# A nanobody facing tRNA 2-thiouridine synthesizing protein A: what does each mutation do?

The target is tRNA 2-thiouridine synthesizing protein A, from Actinomycetes.

Target sequence, numbered from its first residue: MSPVVLDGGDRRCVLLLIELRKLTTTLPGGAVVHLIATDPAAPIDLPAWCHLTGHEYLGPVDGHDRPAYGVRVTAGATVTRADRPWHRSDV

Starting nanobody, numbered sequentially in the same way: QVQLVESGGGLVQAGGSLRLSCAVSGRTSSDNALGWFRQAPGKEREFVATIFVIDGFTLYADSVKGRFTISRDTAKNMVFLQMNSLKIEDTALYYCAVLDLSRPGSFLSDGFADYWGQGTQVTVSS

Here is the predicted structure of the unmutated complex.
Amino acid sequence: MSPVVLDGGDRRCVLLLIELRKLTTTLPGGAVVHLIATDPAAPIDLPAWCHLTGHEYLGPVDGHDRPAYGVRVTAGATVTRADRPWHRSDV
Amino acid sequence: QVQLVESGGGLVQAGGSLRLSCAVSGRTSSDNALGWFRQAPGKEREFVATIFVIDGFTLYADSVKGRFTISRDTAKNMVFLQMNSLKIEDTALYYCAVLDLSRPGSFLSDGFADYWGQGTQVTVSS
Repeated sequence: MSPVVLDGGDRRCVLLLIELRKLTTTLPGGAVVHLIATDPAAPIDLPAWCHLTGHEYLGPVDGHDRPAYGVRVTAGATVTRADRPWHRSDV
Repeated sequence: QVQLVESGGGLVQAGGSLRLSCAVSGRTSSDNALGWFRQAPGKEREFVATIFVIDGFTLYADSVKGRFTISRDTAKNMVFLQMNSLKIEDTALYYCAVLDLSRPGSFLSDGFADYWGQGTQVTVSS
């Protein structure tokens, strides 16, 4: 199955995590997202966010003309609040 | 409120080691992380390492991976940064911080940071 591409452009990572949260709630477990992000925070924030939620951080990925990072969706991962990407909904 | 006091900085030869300490007074919660940042003269403050209060998950800047270790003593309410194999480019003022992960923010920006210490100077000589 081809990865789902989320083009974050030059937006700050906090906004991208809000979009990533929204996208991952629509995808089945095992789906792969390639997040295009030029914000230098992305390779630090993404593994932390994946740890918090339970999604799998895949690291940098090839095949894009800008930096991109892989996330594999975990079924049953913790969903963050819609406008608070670091705040888990279950608490 | 939370207060942070760093110590352990000093002058060290390249290849040497230092251990920084941060005494944390006040309460922390499961929504916090504790972190170290550094700022060299004329440069922006940069992320070094963080440890999550809830489960001890650690994260490091690429420039320090394998050389620095963040740890925590919960009983003494202390955070440590063990710095090994020090390089001249590690010279900086090192800050301890309490990060509130319930806020919108990023580890590279200081948008998480609620409280900062005053810093401890690390100087690495050749």

Every structure and every binding outcome below is computed, not measured at the bench.

## 1. F112G

F112 sits late in CDR3, the nanobody's longest binding loop. What happens if F112G strips its aromatic side chain away entirely?

Almost nothing: the mutation ranks about level with the template, which stays as it is. F112 packs against the target's W86, and G112 has no steady contact. Nearby, S106 loses its hydrogen bond to the target's D45, and F107 no longer packs on W86. Since the ranking hardly moves, F112's contact probably adds little to predicted affinity.

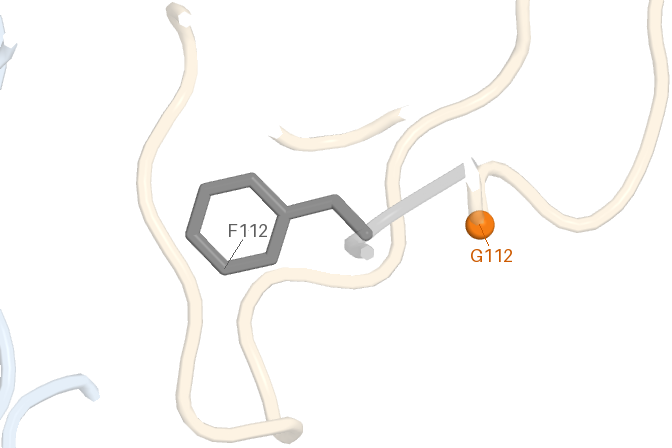
Close-up of F112G, the old binder laid onto the new pose, with the old side chain gray and the new one orange; the target's residues, blue in these views, are too far away to be drawn. Only one of the repeated predictions is pictured each time, with dashes for its possible hydrogen bonds; the text goes by what most predictions agree on, which may be fewer bonds.

## 2. L101F and L108Y

Two leucines in CDR3 change together, L101F and L108Y, each to an aromatic residue. Does the target have a use for the rings?

The pair ranks better than the template and replaces it. L101 only grazes the target's W86 and H87, while F101 packs firmly on W86. L108 lies against the target's P40, A41 and I44; Y108 keeps P40 and A41 but gives up I44. A plausible reason is the broader aromatic surface offered to W86, though the two mutations arrive together and neither can claim the gain alone.

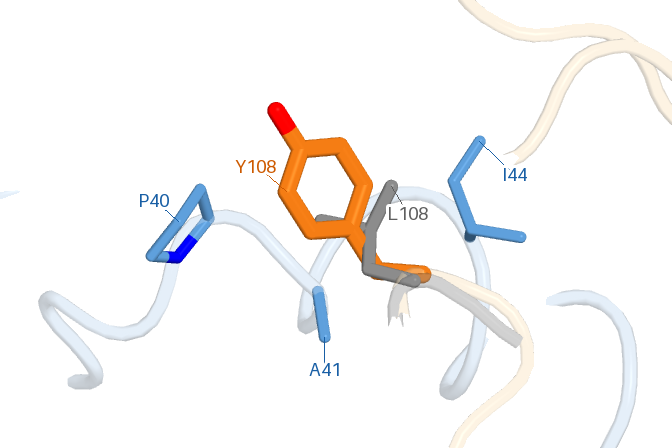
Close-up of L108Y, with target residues P40, A41 and I44.

## 3. G105M

G105 lies in the middle of CDR3 and has no side chain at all. What follows when G105M gives it a long, flexible one?

The calculation disfavors this strongly, and the template is kept. G105 uses its backbone to hydrogen-bond with the target's W86. With M105 the model settles on no trustworthy placement, so no new contacts can be read. The likely problem is bulk, at a spot where the template has only a hydrogen atom.

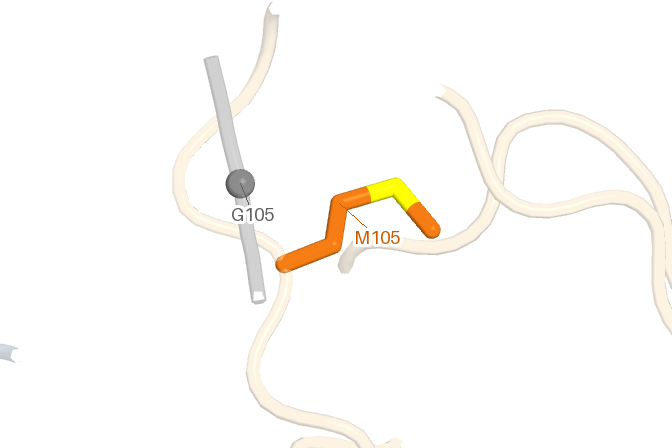
Close-up of G105M, with no target residue close enough to be drawn.

## 4. F57R

Now to CDR2, where F57 faces the target. Can a long, positively charged side chain, F57R, stand in for the aromatic one?

In silico it underperforms by a wide margin, and the template is unchanged. F57 packs on the target's H51, whereas R57 yields no pose the model trusts. The inference is that this position wants a neutral, nonpolar surface against H51, and a charged chain is a poor substitute.

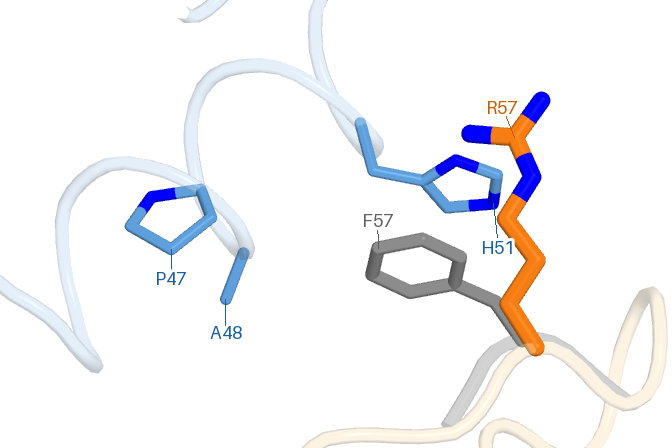
Close-up of F57R, the variant laid onto the earlier design's pose, with target residues P47, A48 and H51.

## 5. L59R

Two positions along in CDR2 is L59. What does the same kind of exchange, L59R, do here?

Predicted affinity is far lower, so the template carries on without it. L59 packs on the target's P47 and A48, both nonpolar. Once R59 takes its place, the predicted complex is no longer reliable. Putting a charge against such a greasy patch is usually costly, which probably accounts for the result.

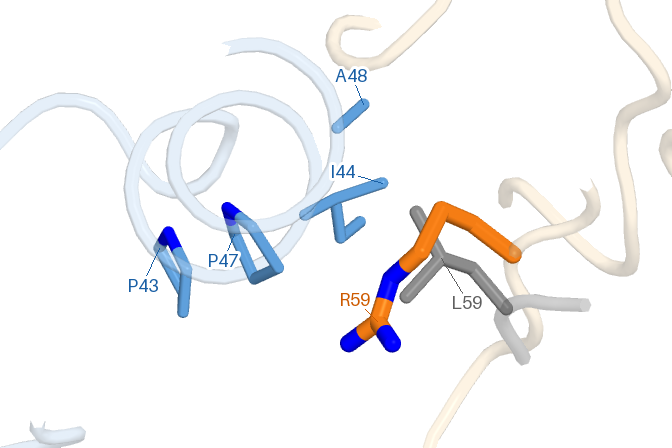
Close-up of L59R, with target residues P43, I44, P47 and A48.

## 6. S102P

Back in CDR3, S102 is small and polar. How does the loop respond to S102P, which brings in the most rigid of the residues?

This one ranks worse, and the template stands. S102 makes only light contact with the target's R84 and H87; P102 makes equally light contact with A48 and W86, and the whole pose moves. G105's backbone hydrogen bond passes from W86 to D45, while F107 loses its own backbone bond to D45 and its packing on A48. Proline's stiffness may be what reshapes the loop.

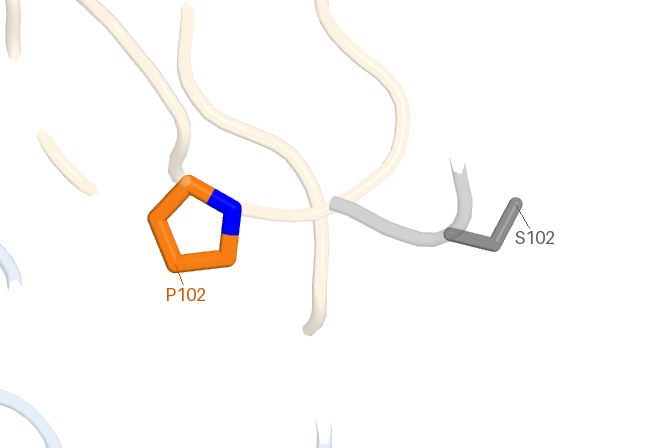
Close-up of S102P, the old binder laid onto the new pose, with no target residue close enough to be drawn.

## 7. L59I

Leucine and isoleucine have the same atoms, differently branched. Does CDR2 notice the difference in L59I?

It does: the mutation is computed to be unfavorable, and L59 remains in the template. L59 packs on the target's P47 and A48; I59 keeps A48, picks up I44 and lets go of P47. Greasiness is essentially unchanged, so the shape of the side chain is the likelier cause.

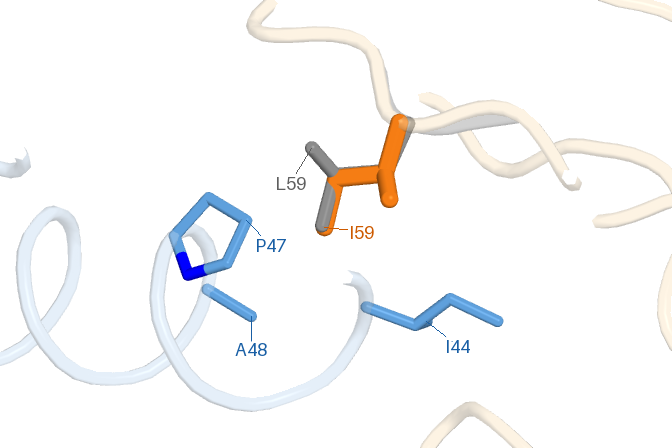
Close-up of L59I, with target residues I44, P47 and A48.

## 8. R103T

R103, in CDR3, is long and positively charged. What is lost when R103T makes it short and neutral?

Some predicted affinity, since the variant ranks worse and the template stays put. Yet R103 only brushes the target's W86, and T103 only brushes H87. Elsewhere Y108 leaves P40 and F112 leaves W86. That second loss looks minor, given how little F112G matters. The contacts do not really explain this result.

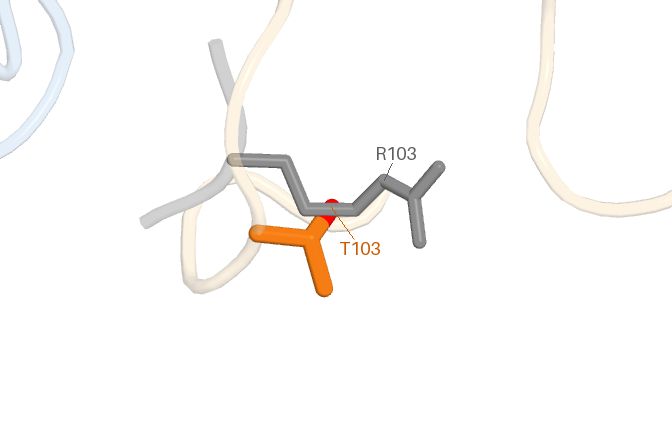
Close-up of R103T, with no target residue close enough to be drawn.

## 9. S106L

S106 is a small polar residue in CDR3. Would a larger, greasy one, S106L, serve better?

The calculation disfavors it, and the template keeps its serine. S106 hydrogen-bonds to the target's D45, which L106 cannot do with its side chain; it merely skims D45 and W86. The pose also shifts, and F107 loses A48 while Y108 loses P40 and A41. A nonpolar side chain beside a charged aspartate is a likely mismatch. The lost hydrogen bond alone may not be decisive, because F112G loses it too without a clear penalty.

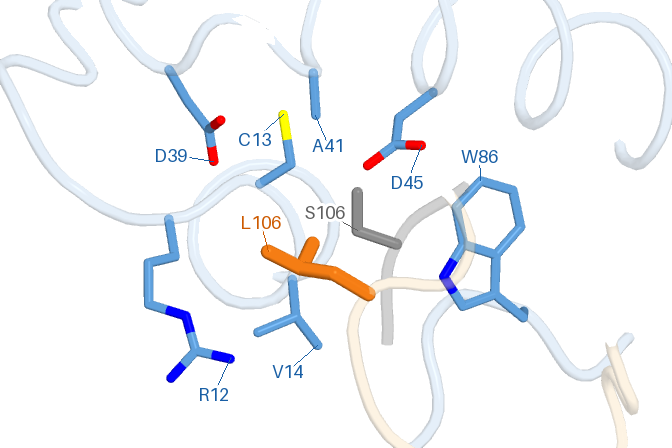
Close-up of S106L, with target residues R12, C13, V14, D39, A41, D45 and W86.

## 10. S102R

Position 102 returns, this time with a long, positively charged side chain: S102R. What can arginine do there that serine cannot?

A great deal, it seems: the variant ranks far better and becomes the new template. Where S102 barely meets the target's R84 and H87, R102 packs on H87. Around it, F101 gains a backbone-to-backbone hydrogen bond with H87, and P104 now packs on R84. The simplest inference is reach, as the longer side chain covers surface that serine leaves open.

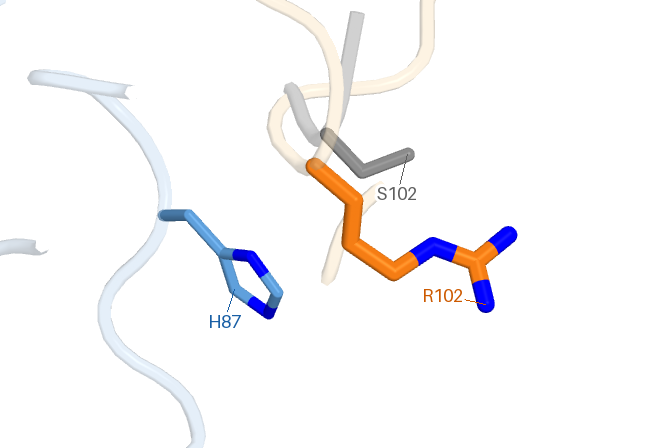
Close-up of S102R, with target residue H87.

## 11. L99G and F101M

Two CDR3 mutations come together here, L99G and F101M. Can the loop do without one leucine and one aromatic ring?

Not according to the model: the pair is far worse, and the template holds. L99 has no steady target contact, and neither has G99. F101 packs on the target's L52 and W86 and shares a backbone hydrogen bond with H87; M101 only grazes all three. F52 also loses A48 and L52, and F107 loses I44. Losing the ring at 101 may well contribute, but the share owed to L99G cannot be separated.

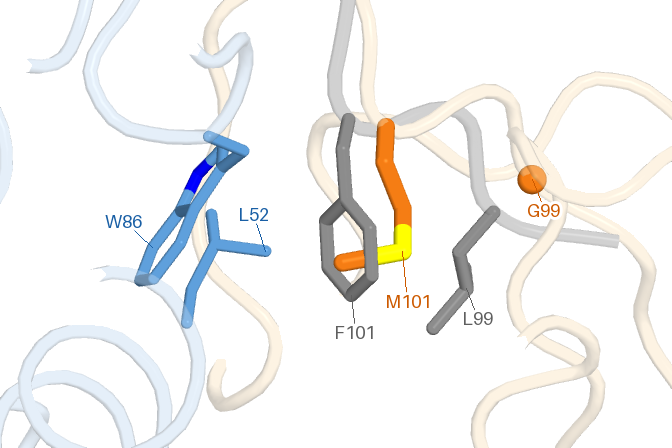
Close-up of F101M and L99G, with target residues L52 and W86.

## 12. D114N

D114, near the end of CDR3, has no steady contact with the target. Does it matter, then, if D114N removes its negative charge?

It does, because the variant ranks worse and is not carried forward. N114 touches the target no more than D114 did. The changes lie elsewhere: F52 loses L52, F101 loses L52 and W86, and Y108 gains a backbone hydrogen bond to D45. Perhaps the charge helps hold the nanobody's own loop in shape, but the target contacts cannot confirm that.

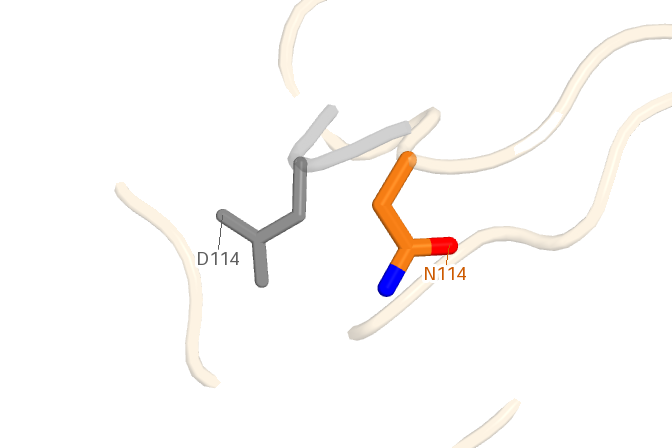
Close-up of D114N, with no target residue close enough to be drawn.

## 13. T28L

T28 belongs to CDR1 and also lies away from the target. What does a switch from polar to greasy, T28L, bring?

Predicted affinity is higher, and T28L joins the template. Nothing at the interface says why. Neither T28 nor L28 has a steady target contact, and the one recorded change is a loss, Y108 leaving P40. Any benefit is presumably indirect, and its route stays open.

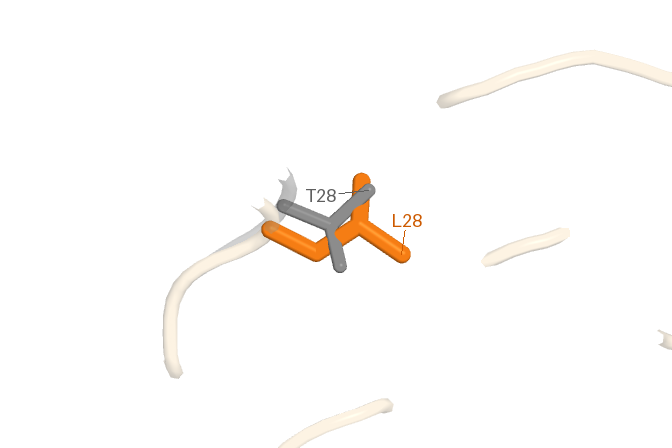
Close-up of T28L, with no target residue close enough to be drawn.

## 14. G105M, on the newer template

The template has changed since G105M was first tried. Does the altered loop have room for methionine now?

The mutation again ranks far worse, and G105 is retained. Its backbone hydrogen bond to the target's W86 is present beforehand, and with M105 the model again finds no pose worth trusting. The same inference holds: a side chain here is probably too bulky.

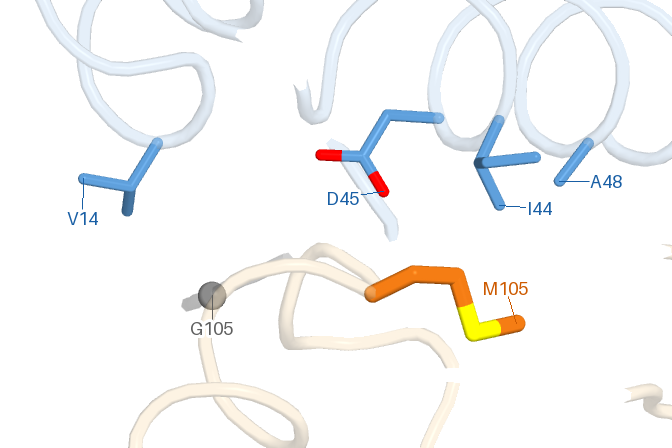
Close-up of G105M, the variant laid onto the earlier design's pose, with target residues V14, I44, D45 and A48.

## 15. F101M and G105M

What if methionine enters at both places in CDR3, F101M with G105M, so that one change might make space for the other?

The double variant underperforms badly in silico, leaving the template alone. This time a pose can be read, and it has shifted. M101 keeps the target's L52 but loses W86 and the backbone bond with H87. M105 packs on I44, and its backbone bonds to D45 instead of W86. P104 trades R84 for V14 and W86, F107 loses I44, and D31's salt bridge with R88 disappears. New greasy contacts evidently do not make up for the losses, though the blame cannot be divided between the two.

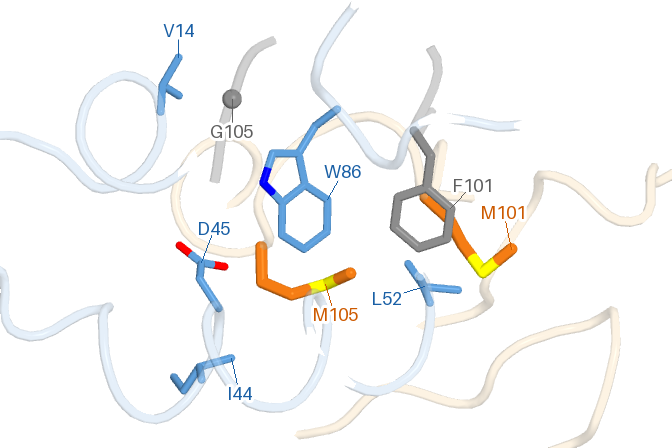
Close-up of F101M and G105M, with target residues V14, I44, D45, L52 and W86.

## 16. R102Q

Is it arginine's length and charge that count at position 102, or will a shorter, neutral polar residue, R102Q, do?

Glutamine will not do: it ranks far worse, and the template keeps R102. Both side chains pack on the target's H87, so that contact cannot be the whole story. What goes is the backbone hydrogen bond from position 102 to R84, while Y108 regains P40. Arginine's extra length or its charge probably matters, but this comparison changes both at once.

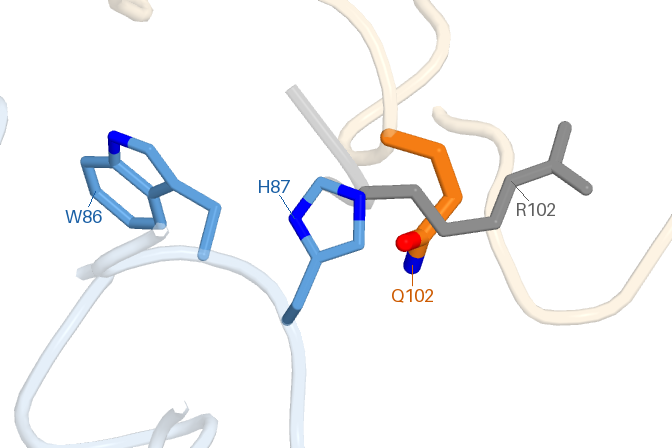
Close-up of R102Q, with target residues W86 and H87.

## 17. F101L

Here F101 changes by itself, to leucine. Is a greasy side chain enough without the ring?

F101L ranks worse, and the template is unchanged. F101 packs on the target's L52 and W86 and bonds through its backbone with H87; L101 just skims W86 and H87. D31 loses its salt bridge with R88, F52 loses A48, and L59 loses P47, against gains of A48 for F57 and P40 for Y108. The inference is that leucine offers too little surface, and no aromatic face, to W86.

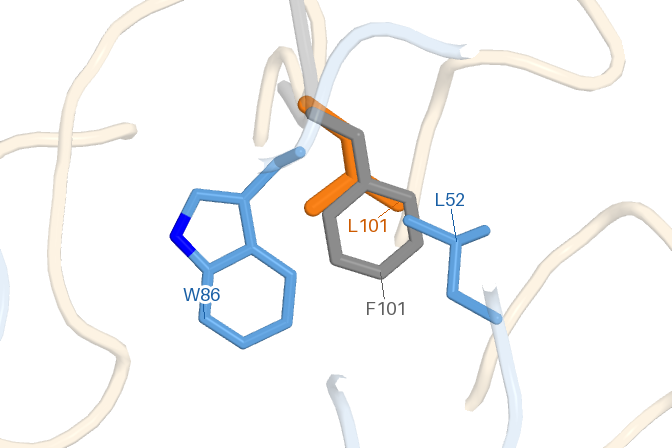
Close-up of F101L, with target residues L52 and W86.

## 18. F57L

Arginine fails at position 57 in the predictions, but it is charged. Does F57L, which stays nonpolar, fare any differently?

It too is far worse by the calculation, so F57 stays. L57 still packs on the target's H51, Y108 gains P40, and F52 loses L52. Contact with H51 is therefore not sufficient. The aromatic ring itself seems to matter, perhaps because it offers H51 a broad, flat partner.

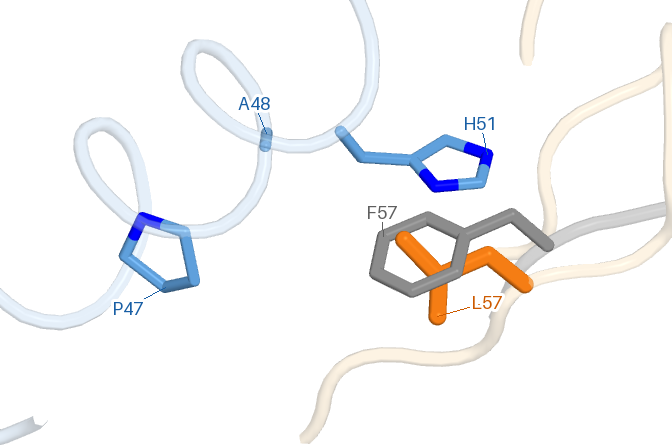
Close-up of F57L, with target residues P47, A48 and H51.

## 19. L59F

At position 59, charge and a change of branching both rank worse. What about more size, with L59F?

Predicted affinity falls steeply, and the template keeps L59. That leucine packs on the target's I44, P47 and A48, whereas F59 leaves the model without a dependable pose. Phenylalanine is nonpolar too, so its larger, rigid ring is the probable obstacle.

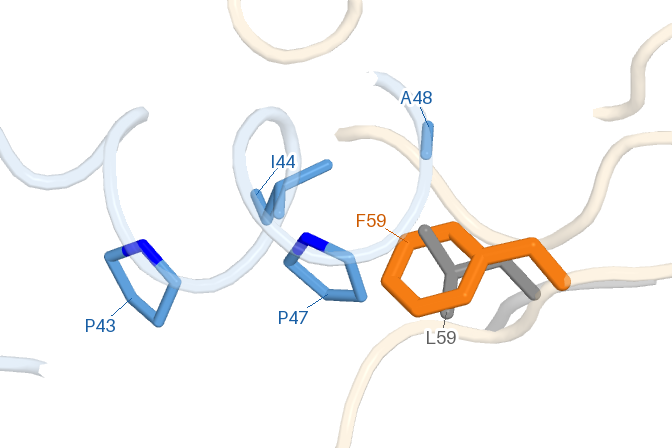
Close-up of L59F, with target residues P43, I44, P47 and A48.

## The design that stands

The best design overall is the template reached with T28L, which carries T28L, L101F, S102R and L108Y. It ranks far better than the starting nanobody in the calculation.

Final nanobody: QVQLVESGGGLVQAGGSLRLSCAVSGRLSSDNALGWFRQAPGKEREFVATIFVIDGFTLYADSVKGRFTISRDTAKNMVFLQMNSLKIEDTALYYCAVLDFRRPGSFYSDGFADYWGQGTQVTVSS

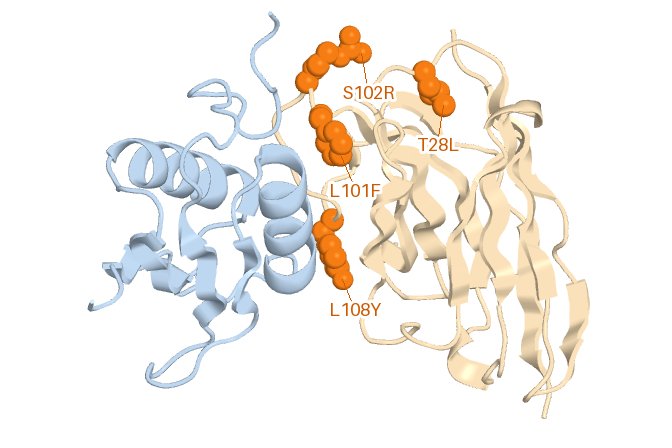
The whole final complex, target pale blue and binder pale orange, with the side chains that differ from the start as orange spheres.

## What does this target want from a binder?

The predictions favor a nonpolar CDR2 surface with well-matched shapes. At 57 they favor phenylalanine against the target's H51, with arginine and leucine both far worse. At 59 they favor leucine against I44, P47 and A48; isoleucine is worse, and arginine and phenylalanine much worse.

In CDR3, position 101 favors an aromatic ring against L52 and W86, since leucine alone ranks worse there and methionine appears only in poorly ranked pairs. Position 102 favors arginine near R84 and H87, ahead of serine and glutamine, with proline worse than serine. Position 105 is best left as glycine, and 106 as a small polar residue facing D45, at least in preference to leucine. Y108 arrives in a favorable pair, so its own worth is unproven.

Other modelled contacts, such as D31 with R88, D55 with H51, and F107 with I44, D45, A48 and W86, look useful but are never tested directly. F112, by contrast, seems dispensable, at least in the starting design.

What should be avoided? Charge or extra bulk at 59, any loss of the ring at 57, and a side chain at 105. Residues away from the target deserve care as well: D114N ranks worse and T28L better, and the contacts explain neither.